The target was a GGDEF domain-containing protein from Vibrio rotiferianus, possibly a single domain of it.

Target sequence: MRNQASSMITGIDDFKAINDTYGHSAGDAILKEFAIRVKGHTRNTDIFSRFGGEEFILLIPNTFLATANKKAQKILQSISMEPFVIDGKVINVTSSIGVAEGNFNDNFNLDALISNADKALYSAKMNGKNRVEVYKL

Starting minibinder: MNRIEFLDKEELEARFEEIFRLIDEADGEDISDEERERVEEIREAAENIDDVDSMEILENLFFLVMLAERLAE

Modelled complex:
């Protein structure tokens, strides 16, 4: 029996620049394809939703931080190494990902699990983007 | 937290229905009275999902998934 859960928040790097260069219609298509790719790395038990304009959150039940980090690295590579083809145009996209872990017990705080991943995401963007950062307790 | 947005309402509703089915099939003996009461509260909220805050939906779904995973062990 496991009480661990992990979270990750992932966002498209430089999304405003993508919209400015290719238009908002292309940006919307990129968001849709980004979501499809992230969801493709999820299990049926994972919880996936949008988290703001160009960010998505994944809650990963019964998953230690190390395993969540490996999943985040696979997502990162899927986004960066497989180009986005929108209306025949090849668009290179990268992502930044923040990862956190929590213990699902009587004192469990989902807000903290989400907030910690969000803080790690901020660090990933500050440290050069196109990377995974793990929230350190 | 109003940043949470579920992209497909039908998928969300089907997800709740499947998890409730899994919990109901677990015979209930491994579920505490407190857990059972919360499951019923979540079931009632899910009947009117459009009236439920998106963060509360996330919290409810997360609780049910964690419970269902434990019962399946």
């Amino acid at each position: 029996m496991r009480n661990q859960a992990s979270s990750m928040i992932t966002g498209i790097d430089d999304f405003k620049a993508i919209n400015d260069t290719y238009g908002h219609s292309a940006g919307d298509a990129i968001l849709k394809e980004f979501a499809i790719r992230v969801k493709g790395h999820t299990r049926n038990t994972d919880i996936f939703s949008r988290f703001g304009g160009e960010e998505f959150i994944l809650l990963i039940p019964n998953t230690f931080l190390a395993t969540a980090n490996k999943k985040a690295q696979k997502i990162l590579q899927s986004i960066s190494m497989e180009p986005f083809v929108i209306d025949g145009k090849v668009i290179n996209v990268t992502s930044s990902i923040g990862v956190a872990e929590g213990n699902f017990n009587d004192n469990f705080n989902l807000d903290a699990l989400i907030s910690n991943a969000d803080k790690a995401l901020y660090s990933a963007k500050m440290n050069g983007k196109n990377r995974v950062e793990v929230y350190k307790l | 937290m109003n940043r949470i947005e579920f992209l497909d309402k039908e998928e969300l509703e089907a997800r709740f229905e499947e998890i409730f089915r899994l919990i109901d099939e677990a015979d209930g003996e491994d579920i505490s009275d407190e857990e059972r009461e919360r499951v019923e509260e979540i079931r009632e909220a899910a009947e009117n999902i459009d009236d439920v805050d998106s963060m509360e939906i996330l919290e409810n779904l997360f609780f049910l998934v964690m419970l269902a995973e434990r019962l399946a062990e």

All structures and binding outcomes here were predicted by computation, not measured.

## Variant 1: M1S, F62L

The starting design served as the reference. Binder M1 had no lasting target contact, while F62, on helix 3, lay against a hydrophobic patch of target A5, I47, L59, F104 and F108.

Predicted affinity was essentially unchanged, and the reference stayed. S1 also made no lasting contact, and L62 occupied the same patch, exchanging target L59 for P61. The patch apparently did not require an aromatic ring.

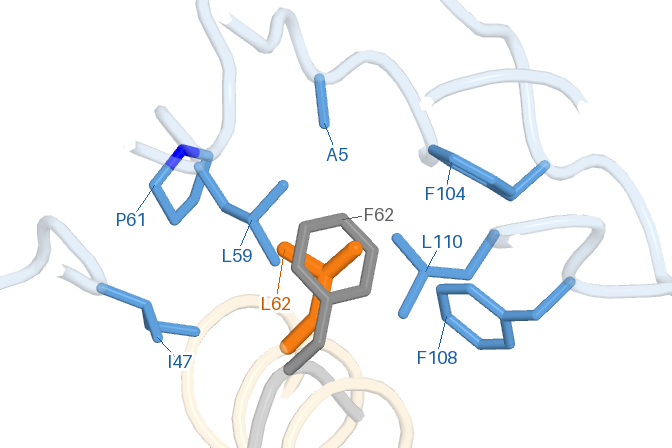
F62L among target A5, I47, L59, P61, F104 and F108, with the old side chain gray, the new one orange and target residues blue. The close-ups each come from a single predicted structure, whose polar contacts are dashed; only those that persist from model to model count as bonds in the text.

## Variant 2: F6M, L58N

Binder F6, in the N-terminal loop, rested on target S49. Binder L58, on helix 3, touched target L59 and L110.

The calculation strongly disfavored the pair, and it was dropped. M6 moved to target A35 and F56, and N58 gave up both leucines for a hydrogen bond to target S49. Binder R3 lost its contacts with target F51, G52 and E55. A polar amide in a hydrophobic site and a displaced loop were both plausible causes.

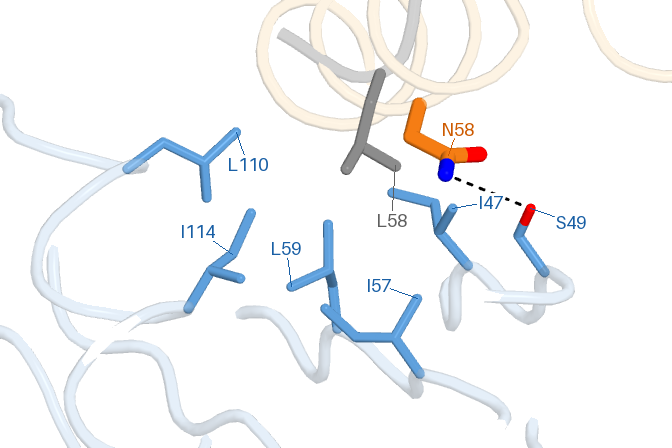
L58N with target S49, L59 and L110.

## Variant 3: M55W, M66Y

Both binder methionines sat on helix 3, M55 against target L110, D111 and I114, and M66 against target P61 and F104.

Predicted affinity decreased sharply, so neither mutation was kept. W55 retained only target I114, and Y66 left its hydrophobic partners to hydrogen-bond with target N3. Rigid rings may have fitted poorly where flexible chains had lain, though either mutation could have been responsible.

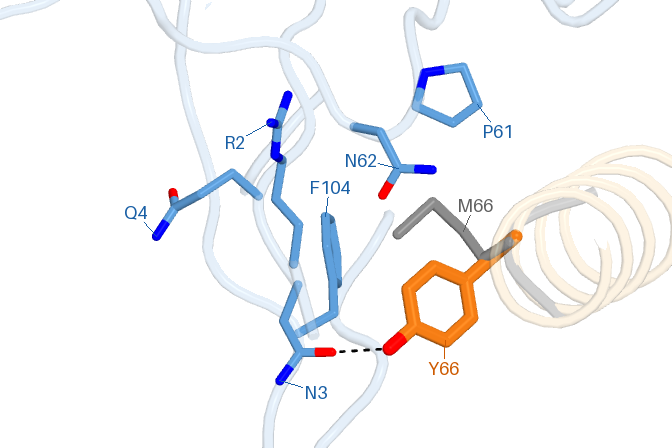
M66Y with target N3, P61 and F104.

## Variant 4: F62L

Binder F62, which contacted target A5, I47, L59, F104 and F108, was now mutated alone.

The change was predicted to stabilize the complex, and this variant became the reference. L62 again traded target L59 for P61 and kept the other partners. A smaller, branched hydrophobe probably settled into the patch more easily. The contacts did not explain why the benefit had been absent alongside M1S.

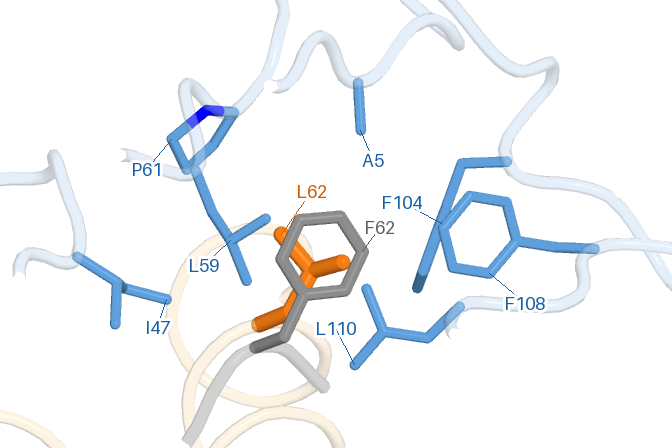
F62L with target A5, I47, L59, P61, F104 and F108.

## Variant 5: F6Y, L58V

In the new reference, binder F6 touched target S49, and binder L58 touched target L59.

The predicted effect was strongly negative, and the variant was set aside. Y6 made a backbone hydrogen bond to target S49 in place of its close fit, and V58 shifted from target L59 to L110. Valine is short and less suited to helices than leucine, which may have contributed, as may the added hydroxyl at position 6.

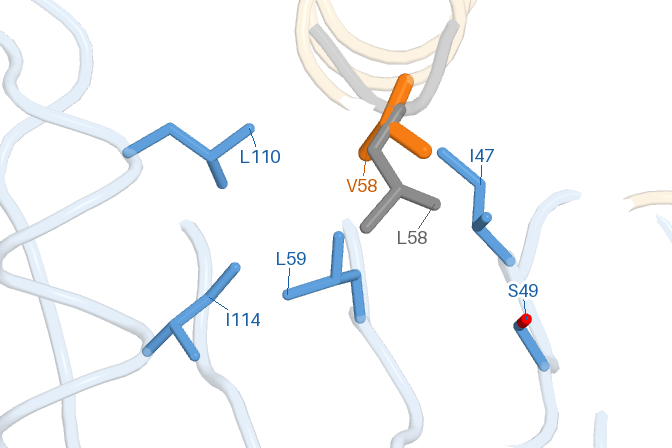
L58V with target I47, L59 and L110.

## Variant 6: F6L, L58V

The same binder residues were mutated: F6, beside target S49, and L58, beside target L59.

Predicted affinity was lower than for the reference, which was retained. L6 only grazed target S49, V58 again moved to target L110, and binder R3 lost its backbone hydrogen bond to target G52. Because the loss was milder than in variant 5, leucine appeared better tolerated than tyrosine at position 6 when paired with V58.

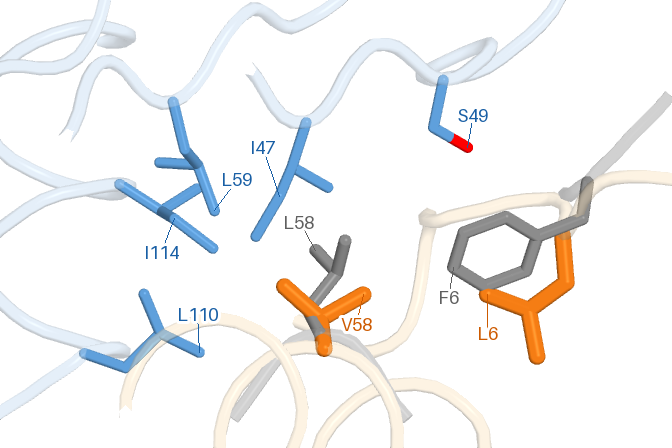
F6L and L58V with target I47, S49, L59 and L110.

## Variant 7: L62W

Binder L62 sat among target A5, I47, P61, F104 and F108.

Tryptophan was disfavored by the calculation, and leucine stayed. W62 reached target L59 and L110 but lost F108. Along the same helix, binder M55, V65 and M66 lost contact with target L110, T45 and N62, respectively. The bulky indole probably nudged the helix out of place, consistent with leucine also outperforming phenylalanine here.

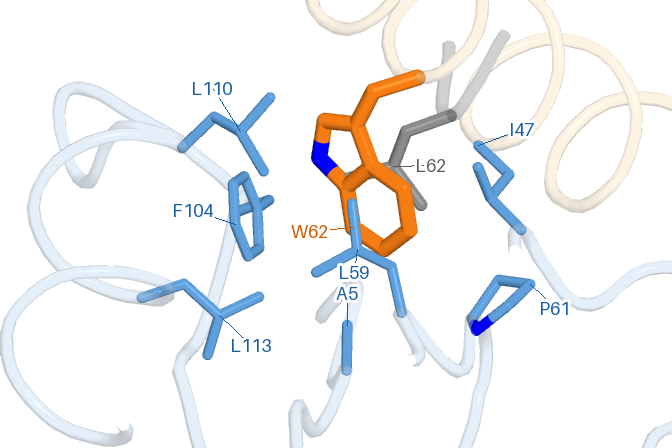
L62W with target A5, I47, L59, P61, F104 and L110.

## Variant 8: M55R, L58M

Binder M55 lay against target L110 and I114, and binder L58, a helical turn away, against target L59.

Predicted affinity increased, and both mutations passed into a new reference. R55 kept target L110 and formed a salt bridge with target D111, while M58 spanned target I47, L59 and L110. Binder E59 also no longer sat near the like-charged D111. Better charge pairing and fuller hydrophobic coverage could each have helped, but neither mutation was tested alone.

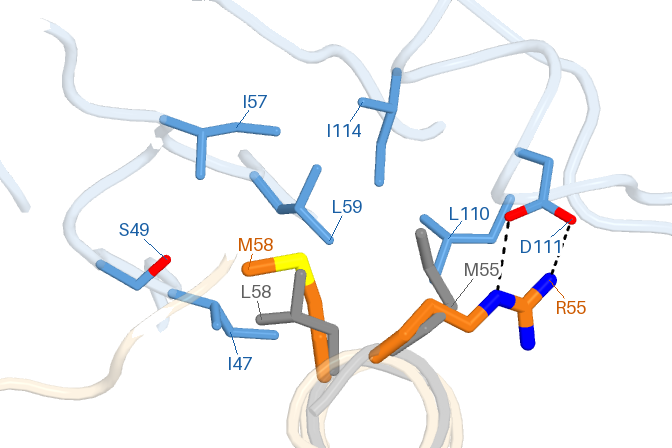
M55R and L58M with target I47, L59, L110 and D111.

## Variant 9: V65T

Binder V65, on helix 3, touched target T45 and P61.

Predicted affinity held steady, and the mutation was not adopted. T65 kept both partners. Threonine has nearly the shape of valine, and this partly polar site seemed to accept a hydroxyl in place of a methyl group.

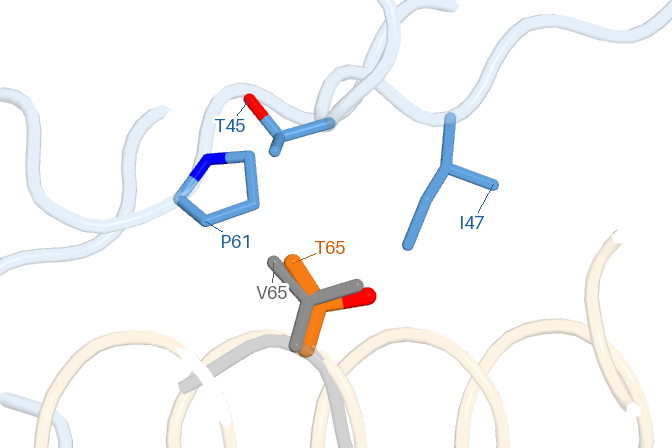
V65T with target T45, I47 and P61.

## Variant 10: R3K, E69S

Binder R3, in the N-terminal loop, lay on target F51, made a backbone hydrogen bond to G52 and formed salt bridges with E55 and D118. Binder E69, late in helix 3, touched target T45 and hydrogen-bonded to target N62.

The predicted effect was neutral, leaving the reference in place. K3 rested against target F51 and G52 without the salt bridges or backbone bond. S69 kept a hydrogen bond to target N62 and added a backbone one to target R2. The salt bridges may have contributed little, or the mutations may have offset each other.

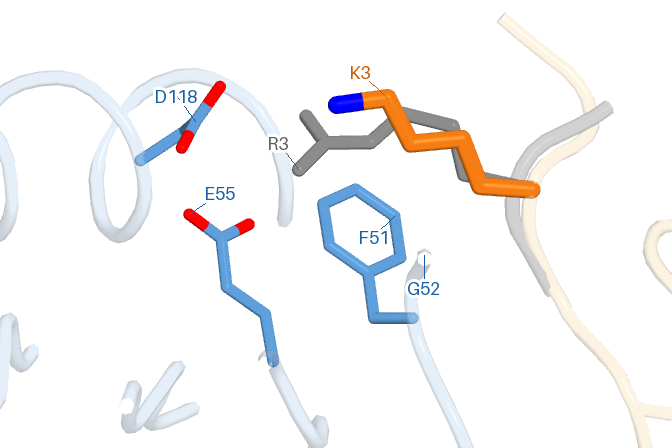
R3K with target F51, G52, E55 and D118.

## Variant 11: R55N, M66T

Binder R55 touched target L110 and paired with D111. Binder M66 contacted target P61, N62 and F104.

Together the mutations were predicted to destabilize the complex greatly, and they were discarded. N55 had no persistent contact, and T66 only brushed target R2, P61 and F104. Both replacements were probably too short to reach their partners well, and asparagine also lacked the charge to complement D111. Their separate costs were unresolved.

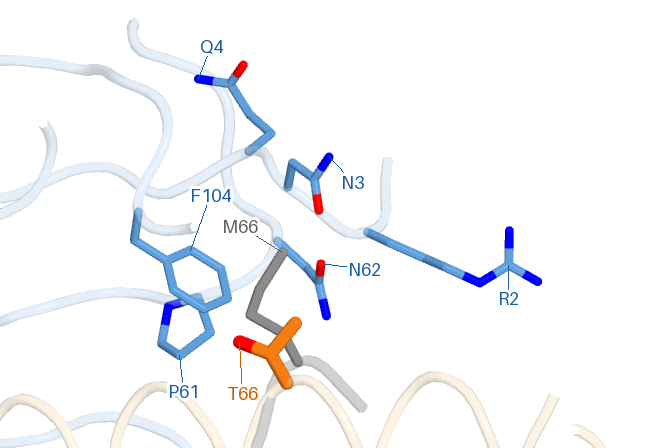
M66T with target R2, P61, N62 and F104.

## Variant 12: E73Q

E73, the binder's last residue, touched target M1.

The calculation showed no real preference, so E73 remained. Q73 made no lasting contact, suggesting that this meeting of chain ends mattered little.

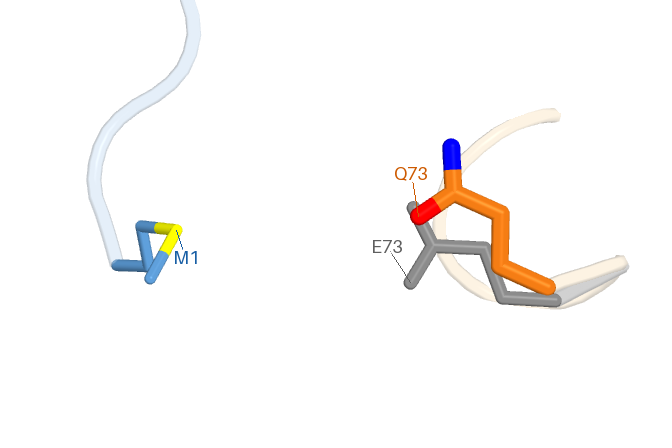
E73Q with target M1.

## Variant 13: E11R

Binder E11, on helix 1, formed a salt bridge with target K39.

Predicted affinity was about the same, and the reference was kept. R11 placed a positive charge near target K39, turning attraction into potential repulsion. These long side chains may have been solvated enough for their charges to matter little.

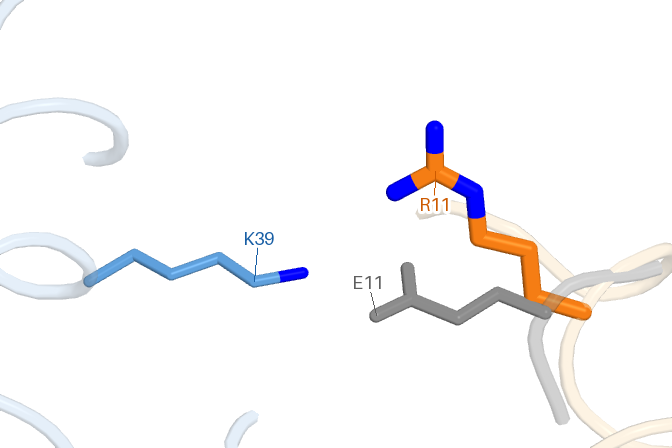
E11R with target K39.

## Variant 14: L7F

Binder L7, in the N-terminal loop, lay against target R50.

The mutation was predicted to leave complex stability largely unchanged and was not carried forward. F7 spread across target F48, S49, R50 and F56. The contacts did not explain why this wider coverage brought no gain.

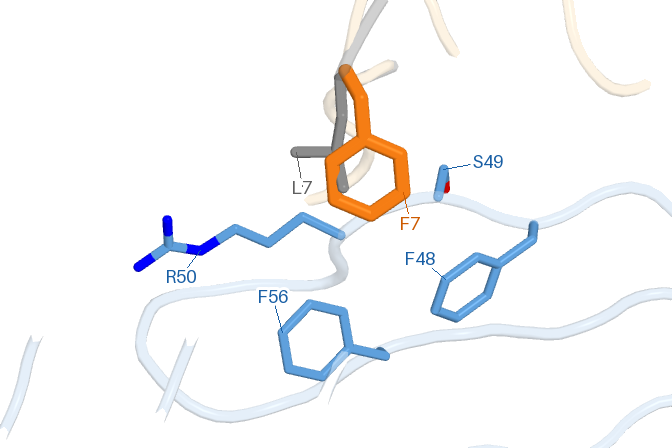
L7F with target F48, S49, R50 and F56.

## Variant 15: R3W, R15L

Binder R3 engaged target F51, G52, E55 and D118. Binder R15, on helix 1, hydrogen-bonded to the backbone of target N44, T45 and D46.

Predicted affinity was much lower, and the pair was dropped. W3 lay against target R50 and G52, keeping the backbone bond but losing F51 and the salt bridges. L15 scarcely reached target N44, and binder L7 lost target R50. Since variant 10 had shed the same salt bridges without penalty, the loss of R15's hydrogen bonds or the bulk of W3 seemed the likelier cause.

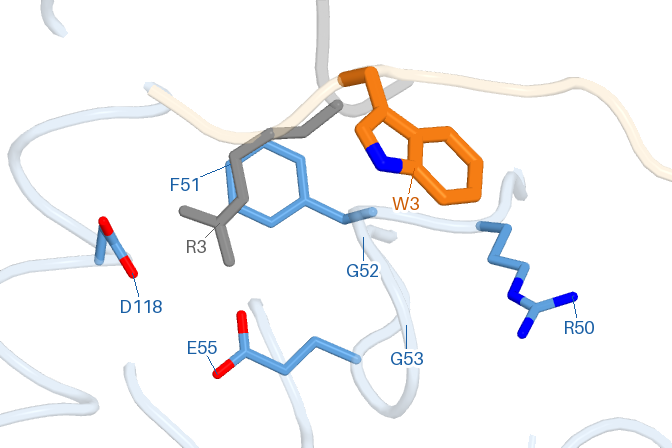
R3W with target R50, F51, G52, E55 and D118.

## Variant 16: F6N, E11D

Binder F6 contacted target I47 and S49, and binder E11 paired with target K39.

The predicted effect was negative, and the reference stood. Neither N6 nor D11 held a lasting contact. Given that charge reversal at position 11 had been tolerated, removing the hydrophobic ring at position 6 was the more likely cause, although it was not isolated.

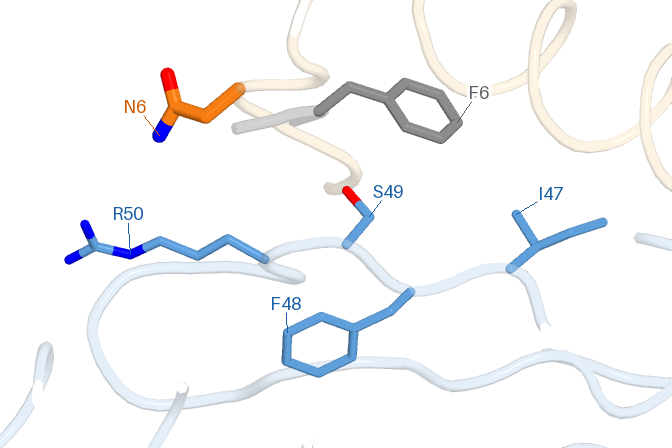
F6N with target I47, F48, S49 and R50.

## Final design

The best design was variant 8, carrying M55R, L58M and F62L. Its predicted affinity was much higher than that of the starting design, and its interface was modelled with confidence.

Final sequence: MNRIEFLDKEELEARFEEIFRLIDEADGEDISDEERERVEEIREAAENIDDVDSREIMENLLFLVMLAERLAE

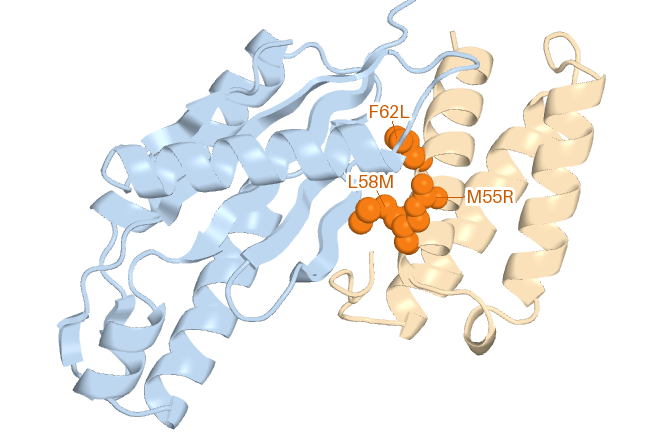
The final complex, with the target pale blue, the binder pale orange and the side chains that differ from the start as orange spheres.

## What the predictions favored

The predictions favored a binder helix covering the hydrophobic surface of target I47, L59, P61, F104, F108 and L110. The clearest preference was at binder position 62, where leucine outperformed both phenylalanine and tryptophan. Paired mutations pointed to long, flexible side chains around it: arginine at 55 to meet target D111, and methionine at 58 and 66. Variants with aromatic or short polar residues at 55 and 66, or valine or asparagine at 58, were disfavored.

Outside that helix, the predictions supported keeping the binder's N-terminal loop along target S49 to G52, with F6 near target I47 and S49, and keeping binder R15 against the target's N44 to D46 backbone. Every variant replacing F6 fared worse, as did the one replacing R3 and R15 with hydrophobes, though each involved two mutations. Binder positions 7, 11, 65 and 73 tolerated the substitutions tried, as did R3K with E69S. Added bulk or extra contacts alone did not raise predicted affinity.